# Side-chain changes in an antibody against a YdhG-like protein

The target was a YdhG-like domain-containing protein from the Terrabacteria group, and the binder was an antibody Fv.

Target sequence: MATSNIDDYIAAQAESLQPVLQKIRQTIRAAAPDATEKISYGMPTFWQGTNLIHFAAFKNHIGIYPGGRAPAVFADRLKNYKTSKGTIQLPFDQPIDYQLISDIVVWRLAQQTTGGYSA

Starting design: VH: QVQLQESGPGLVKPSQTLSLTCTVSAYSVSSKVSWNWIRQHPGKGLEWIGYIWLYGNTYYNPSLKSRVTISRDTSKNQFSLKLSSVTAADTAVYYCAREGDDTQTLSWGQGTTLTVSS VL: DIQMTQSPSSLSASVGDRVTITCRASQNVINELAWYQQKPGKVPKPLIYSASNLQSGVPSRFSGSGSGTDFTLTISSLQPEDVATYFCHQDYFDYETFGAGTKLELK

Predicted structure:
Amino acid sequence: MATSNIDDYIAAQAESLQPVLQKIRQTIRAAAPDATEKISYGMPTFWQGTNLIHFAAFKNHIGIYPGGRAPAVFADRLKNYKTSKGTIQLPFDQPIDYQLISDIVVWRLAQQTTGGYSA
Amino acid sequence: QVQLQESGPGLVKPSQTLSLTCTVSAYSVSSKVSWNWIRQHPGKGLEWIGYIWLYGNTYYNPSLKSRVTISRDTSKNQFSLKLSSVTAADTAVYYCAREGDDTQTLSWGQGTTLTVSS
Amino acid sequence: DIQMTQSPSSLSASVGDRVTITCRASQNVINELAWYQQKPGKVPKPLIYSASNLQSGVPSRFSGSGSGTDFTLTISSLQPEDVATYFCHQDYFDYETFGAGTKLELK
Repeated sequence: MATSNIDDYIAAQAESLQPVLQKIRQTIRAAAPDATEKISYGMPTFWQGTNLIHFAAFKNHIGIYPGGRAPAVFADRLKNYKTSKGTIQLPFDQPIDYQLISDIVVWRLAQQTTGGYSA
Repeated sequence: QVQLQESGPGLVKPSQTLSLTCTVSAYSVSSKVSWNWIRQHPGKGLEWIGYIWLYGNTYYNPSLKSRVTISRDTSKNQFSLKLSSVTAADTAVYYCAREGDDTQTLSWGQGTTLTVSS
Repeated sequence: DIQMTQSPSSLSASVGDRVTITCRASQNVINELAWYQQKPGKVPKPLIYSASNLQSGVPSRFSGSGSGTDFTLTISSLQPEDVATYFCHQDYFDYETFGAGTKLELK
């Protein structure tokens, strides 16, 4: 059965990954203290007026789905990561850059509050 | 501002590989945006083919993925499409397009007609 | 894969009419939805980005609304130059999808 919340999602992962996933969750929560947790697309998601960020565990990396143009905006900090237009892969064979995740979330929140032509 | 010009053979025989090139001016093809190929069949809608992205990563329409290669040549400021094993169903106008910096919407070339015919 | 369903596939309207075109995404695309206009014989041009923002140079009679899965393009008072096919487009995922288009004609 698919997971219905982030607690159940993390509990279903390998024990060795659970601390990293909890720290990612805590990092996002601290950066977006008013956001709501949910599951979207089978992934842990933080929502505040729109989906802010998703993350998921894969065999050899954490997948970050930050929304917007975040991979382009943060491109200089992402040179050593695999990225697409909408995704960032953080490999397990390197320490997870929690500050990068935090900075992306802060940037996403600021992007939403831009007046005029924002949705 | 940015100008995109498609070029290609116009006519390709079935089972051959079509090869199209988009020449980019006023912007570097190495910019931190996506470089896209889109096609439009006669009298029909738009079909996204794929894009090439930062550091050469490519992403393709799942329905075409087995036949598509997109590449870029930074020395010529071009990016290219190869579509293998073409059939009459691949007859279309082919557009190249650049993602805009500010709006993320596409800026389109003028398109080039490609006909697959025996 | 994500499906983008546009309604109606075609419509006829008179000058001055309010026109509404809808787009439904089979999965949540948040606000990463654009609207394009393609006039006969021309290349597509962007109208709306991020669901509701007008592209520079687009007349204010065009507006976009919605988020998530349900989106609407509205022309508040149809003009003759608005005869075109309109496409919605998602680029939230690492692949992109166009709707099938809505052909708008004058009555």

The modelled site combined a helical patch (P71, A72, A75, D76), strand residues such as M43, H54 and Y65, and loops carrying Y41, R69 and K82 through T87. Target residues appear without a prefix, while H: and L: mark the binder's heavy and light chains, each numbered sequentially.

All structures were predicted, and every outcome came from comparing computed interfaces rather than from measurement.

## Round 1: D to W at position H:101

This change produced tighter predicted binding and became the baseline. The starting antibody could not be placed reliably, but H:W101 now lay against R69, A72, V73 and A119, with its backbone hydrogen-bonded to R69. The broad indole ring may have helped settle the pose.

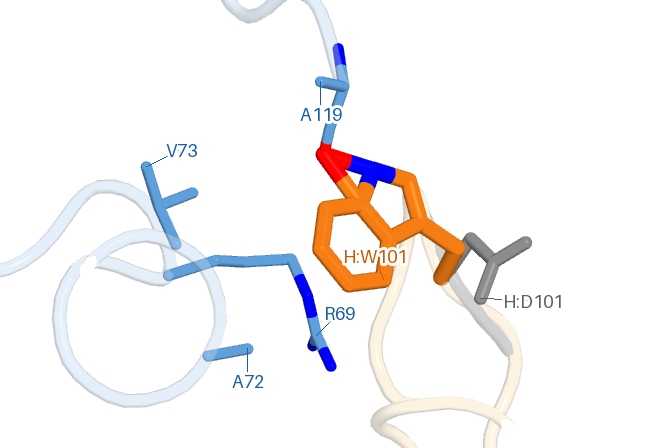
D (gray) to W (orange) at H:101, with target R69, A72, V73 and A119 in blue and the old binder laid onto the new pose. Each close-up shows one of several predicted models, with close polar atoms joined by dashes; the text counts only contacts that most of the models share.

## Round 2: K to R at H:32, I to G at L:30, F to I at L:93

Relative to the baseline, predicted binding improved, and all three changes were kept. Like the lysine, H:R32 touched A72 and A75, but it added a salt bridge to D76 and a hydrogen bond to the A72 backbone. L:I93 met Y41 and Y65, whereas the phenylalanine had lacked a steady partner, as did both residues at L:30. No single change could be credited.

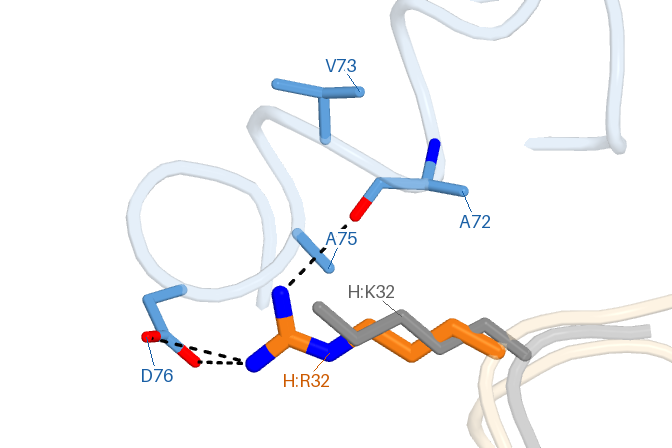
K to R at H:32, beside A72, V73, A75 and D76.

## Round 3: Y to V at H:51, E to P at L:32

As a result of this pair, computed affinity fell sharply, and the baseline stood. H:Y51 had rested against K85 and hydrogen-bonded to its backbone; the short valine did neither. Proline removed only a glancing contact with Y117, though it may also have constrained its loop. A new hydrogen bond from L:D94 to S84 did not compensate.

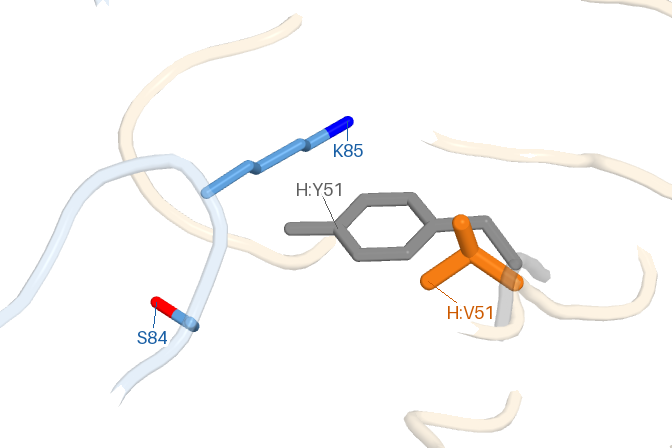
Y to V at H:51, near S84 and K85.

## Round 4: W to H at H:53

Histidine produced much weaker predicted binding and was dropped. The tryptophan had spanned P71, A72, T83, S84 and K85, and without it no reliable pose emerged. A smaller, more polar ring probably could not bridge helix and loop.

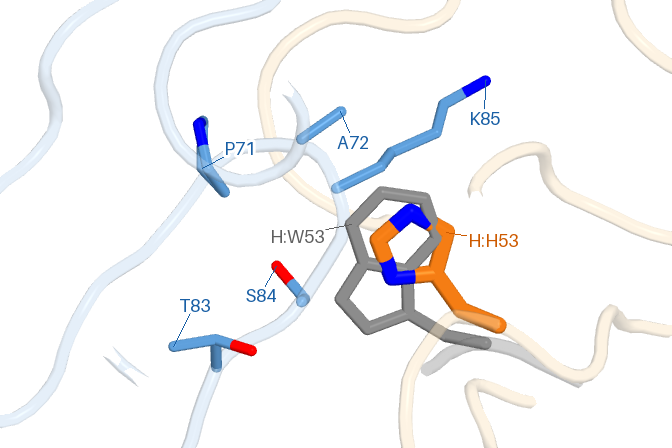
W to H at H:53, overlaid on the earlier pose beside P71, A72 and T83 through K85.

## Round 5: Y to N at H:59

Against the baseline, modelled binding improved greatly, and asparagine was carried forward. Both residues touched S84, but nearby H:Y55 now reached L78 and H:N57 reached T83. Removing a bulky ring perhaps let the whole loop sit closer.

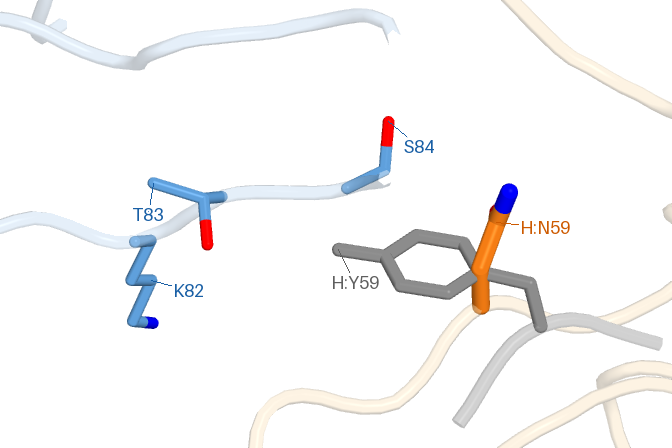
Y to N at H:59, with K82, T83 and S84.

## Round 6: Y to F at L:92

With this change, predicted affinity decreased steeply, so tyrosine stayed. It had leaned on Y41 and hydrogen-bonded to H54, whereas phenylalanine merely touched H54. Elsewhere, H:S34 lost K85 and H:Y55 lost L78, although the H:G100 backbone gained a bond to R69. The missing hydroxyl had plausibly helped orient the binder.

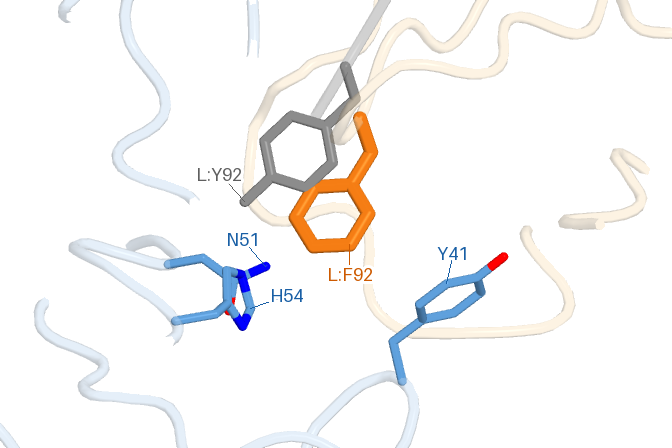
Y to F at L:92, among Y41, N51 and H54.

## Round 7: W to Y at H:53, Y to R at H:55

Together these produced far weaker computed binding, and neither was kept. H:Y53 bonded to the A72 backbone but gave up P71 and T83. H:R55 engaged only K79, where tyrosine had also covered A75 and L78. Contacts from H:S34 to K85 and H:N59 to S84 vanished too. The new hydrogen bonds apparently could not replace broad aromatic packing.

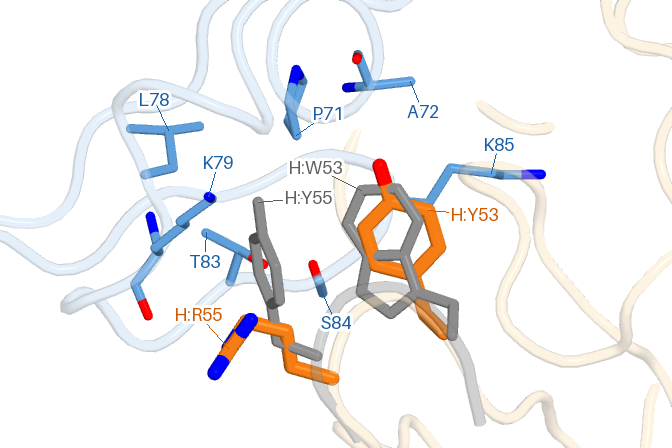
W to Y at H:53 and Y to R at H:55, with P71, A72, L78, K79 and T83 through K85.

## Round 8: R to G at H:32

Predicted binding deteriorated badly relative to the baseline, which was retained. Glycine, lacking a side chain, lost both the D76 salt bridge and the A75 contact. Other heavy-chain links to K85, L78 and T83 also lapsed, suggesting that arginine had steadied its surroundings.

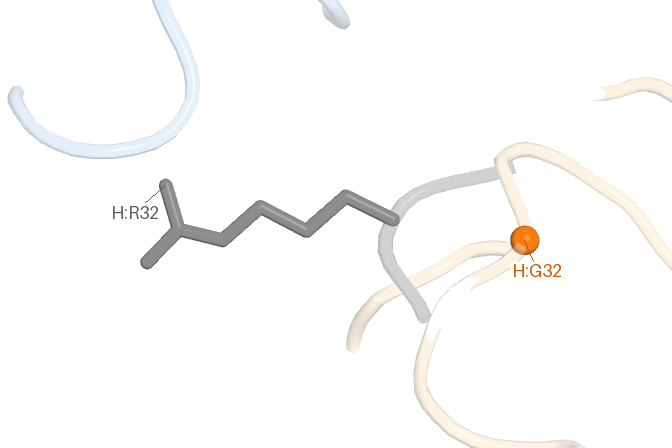
R to G at H:32, with the old binder laid onto the new pose.

## Round 9: S to Y at H:34

After this change, computed affinity roughly held, and serine remained. Either residue touched K85. Gains elsewhere with A72, V73 and R69 seemed to offset the packing lost by H:W53 on K85, H:L54 on A75 and H:Y55 on L78.

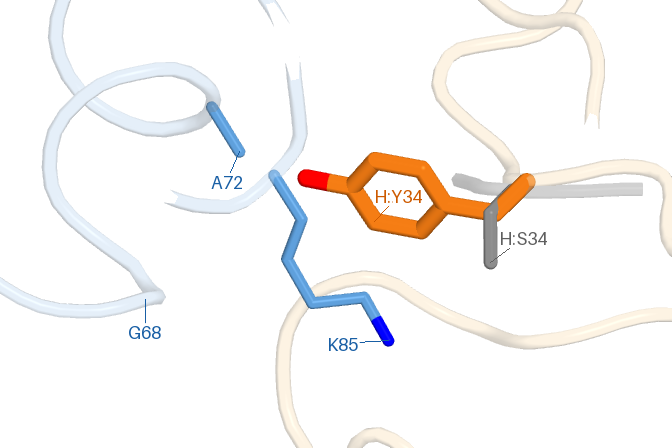
S to Y at H:34, near G68, A72 and K85.

## Round 10: R to H at H:32, W to I at H:53

This pair gave much weaker predicted binding and was discarded. No dependable pose remained to inspect. Mostly neutral histidine was probably a poor partner for D76, and isoleucine lacked the flat surface that had spanned helix and loop, but their effects could not be separated.

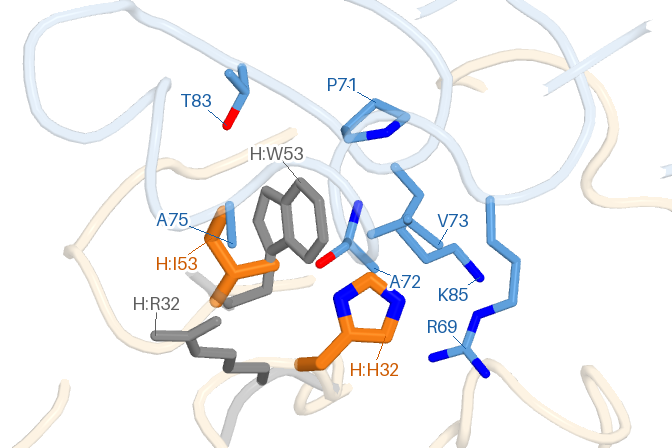
R to H at H:32 and W to I at H:53, overlaid on the earlier pose near P71, A72, A75, T83 and K85.

## Round 11: W to D at H:101, D to M at L:94

Compared with the baseline, modelled binding improved, and both changes were adopted. Restoring aspartate at H:101 surrendered that position's contacts with R69 and A72. At L:94, where aspartate had made no lasting contact, methionine settled against M43 and Y65, and the neighbouring L:I93 backbone bonded to T87. A flexible, nonpolar chain likely suited this patch, though the pairing left the credit uncertain.

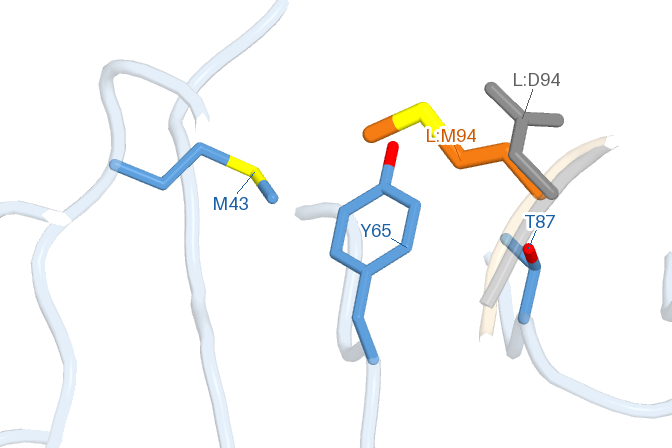
D to M at L:94, beside M43, Y65 and T87.

## Round 12: V to I at H:33, Y to D at H:51, D to Q at L:91

As a result of these changes, expected affinity dropped sharply, and none was kept. The variant could not be placed with confidence. H:V33 had had no steady partner, but H:Y51 had held K85 and L:D91 had formed a salt bridge with it. Disturbing that lysine's surroundings was a likely cause.

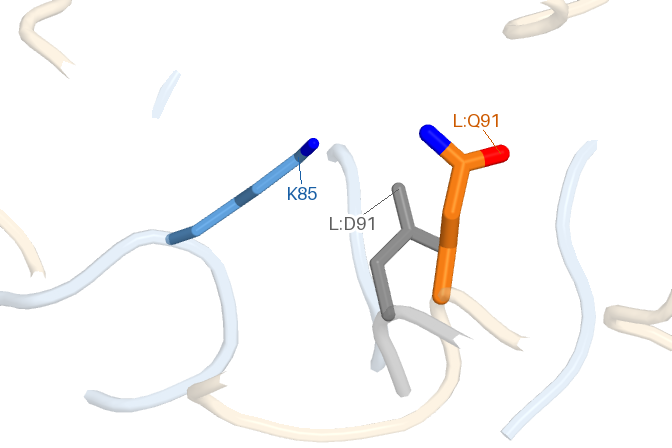
D to Q at L:91, with K85.

## Round 13: Q to S at H:104

Serine left predicted binding essentially unaltered and was not adopted. Glutamine had lain against R69, while serine only grazed Y117, so that packing probably contributed little.

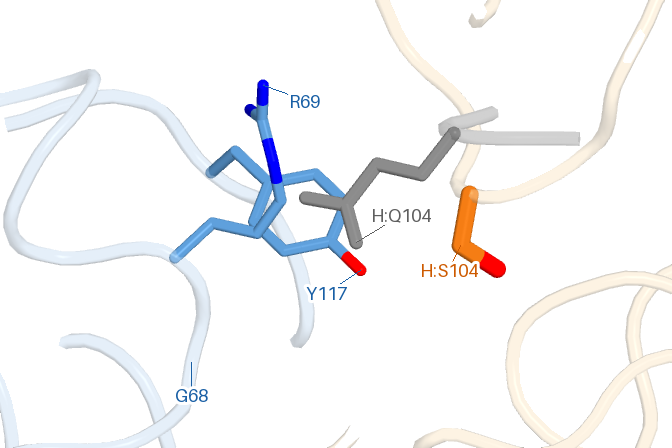
Q to S at H:104, near G68, R69 and Y117.

## Round 14: N to V at H:57, I to L at L:93

Computed binding deteriorated greatly, leaving the baseline in place. H:N57 had touched K82 and hydrogen-bonded to T83; valine, with no polar side chain, only brushed T83 and S84. Leucine kept H54 and Y65 but lost Y41 and the backbone bond to T87. Although L:M94 gained T87, other heavy-chain links to A75, L78 and T83 disappeared. Either lost polarity or altered branching could have been responsible.

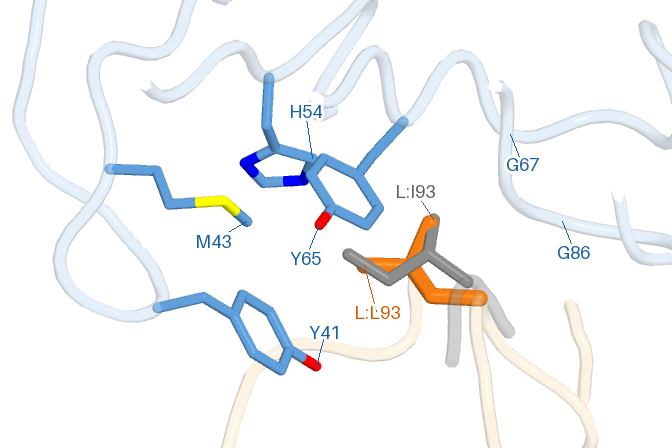
I to L at L:93, among Y41, M43, H54 and Y65.

## Round 15: R to N at H:32, M to Q at L:94, E to Q at L:96

With these changes, predicted affinity decreased, and the baseline stood. H:N32 lost A75 and D76, L:Q94 kept Y65 but lost M43, and neutral L:Q96 gave up the salt bridge to K85. A new backbone bond between L:I93 and G86 apparently could not offset the lost charges and packing.

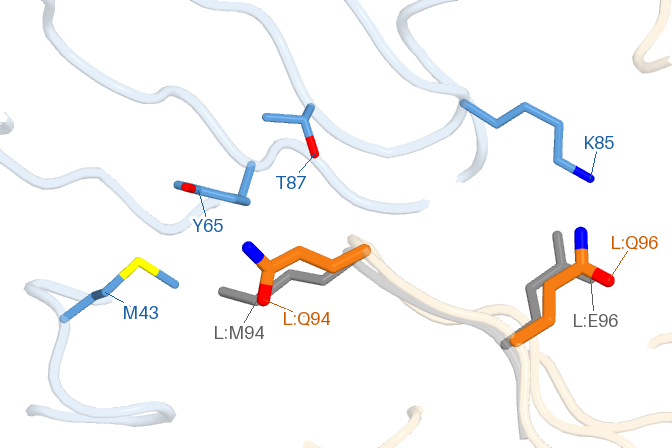
M to Q at L:94 and E to Q at L:96, with M43, Y65, K85 and T87.

## The resulting design and what the target favored

The best design came from round 11, with far stronger predicted binding than the start. It carried H:R32, H:N59, L:G30, L:I93 and L:M94, while H:101 had returned to aspartate.

Final design: VH: QVQLQESGPGLVKPSQTLSLTCTVSAYSVSSRVSWNWIRQHPGKGLEWIGYIWLYGNTNYNPSLKSRVTISRDTSKNQFSLKLSSVTAADTAVYYCAREGDDTQTLSWGQGTTLTVSS VL: DIQMTQSPSSLSASVGDRVTITCRASQNVGNELAWYQQKPGKVPKPLIYSASNLQSGVPSRFSGSGSGTDFTLTISSLQPEDVATYFCHQDYIMYETFGAGTKLELK

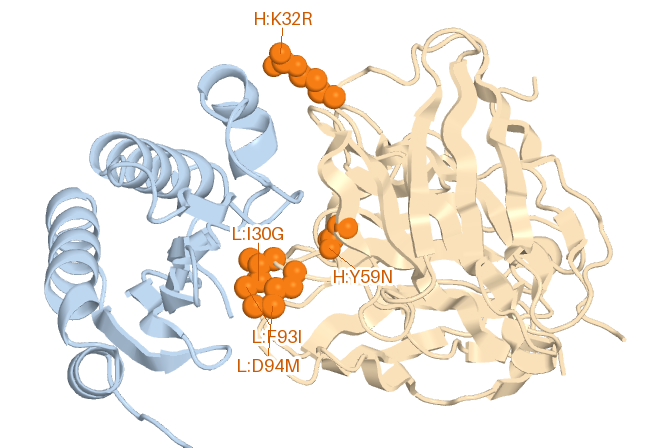
The final complex, with the target pale blue, the binder pale orange and side chains differing from the start as orange spheres.

The predictions favored surrounding K85 with acidic partners (H:E99, L:D91, L:E96) and aromatic rings (H:Y51, H:W53). Along the helix and adjoining loop, they favored arginine at H:32 facing D76, tyrosine at H:55, and compact, polar asparagines at H:57 and H:59. Across Y41, M43, H54 and Y65, they favored nonpolar L:I93 and L:M94 beside a hydroxyl-bearing L:Y92.

Single changes gave the clearest evidence for H:R32, H:W53, H:N59 and L:Y92; the other preferences rested on grouped changes or contacts alone. H:34 and H:104 tolerated the substitutions tried, and tryptophan at H:101 was ultimately dispensable. The predictions argued against shrinking H:W53 or H:Y51, removing the L:Y92 hydroxyl, or neutralizing the partners of D76 and K85.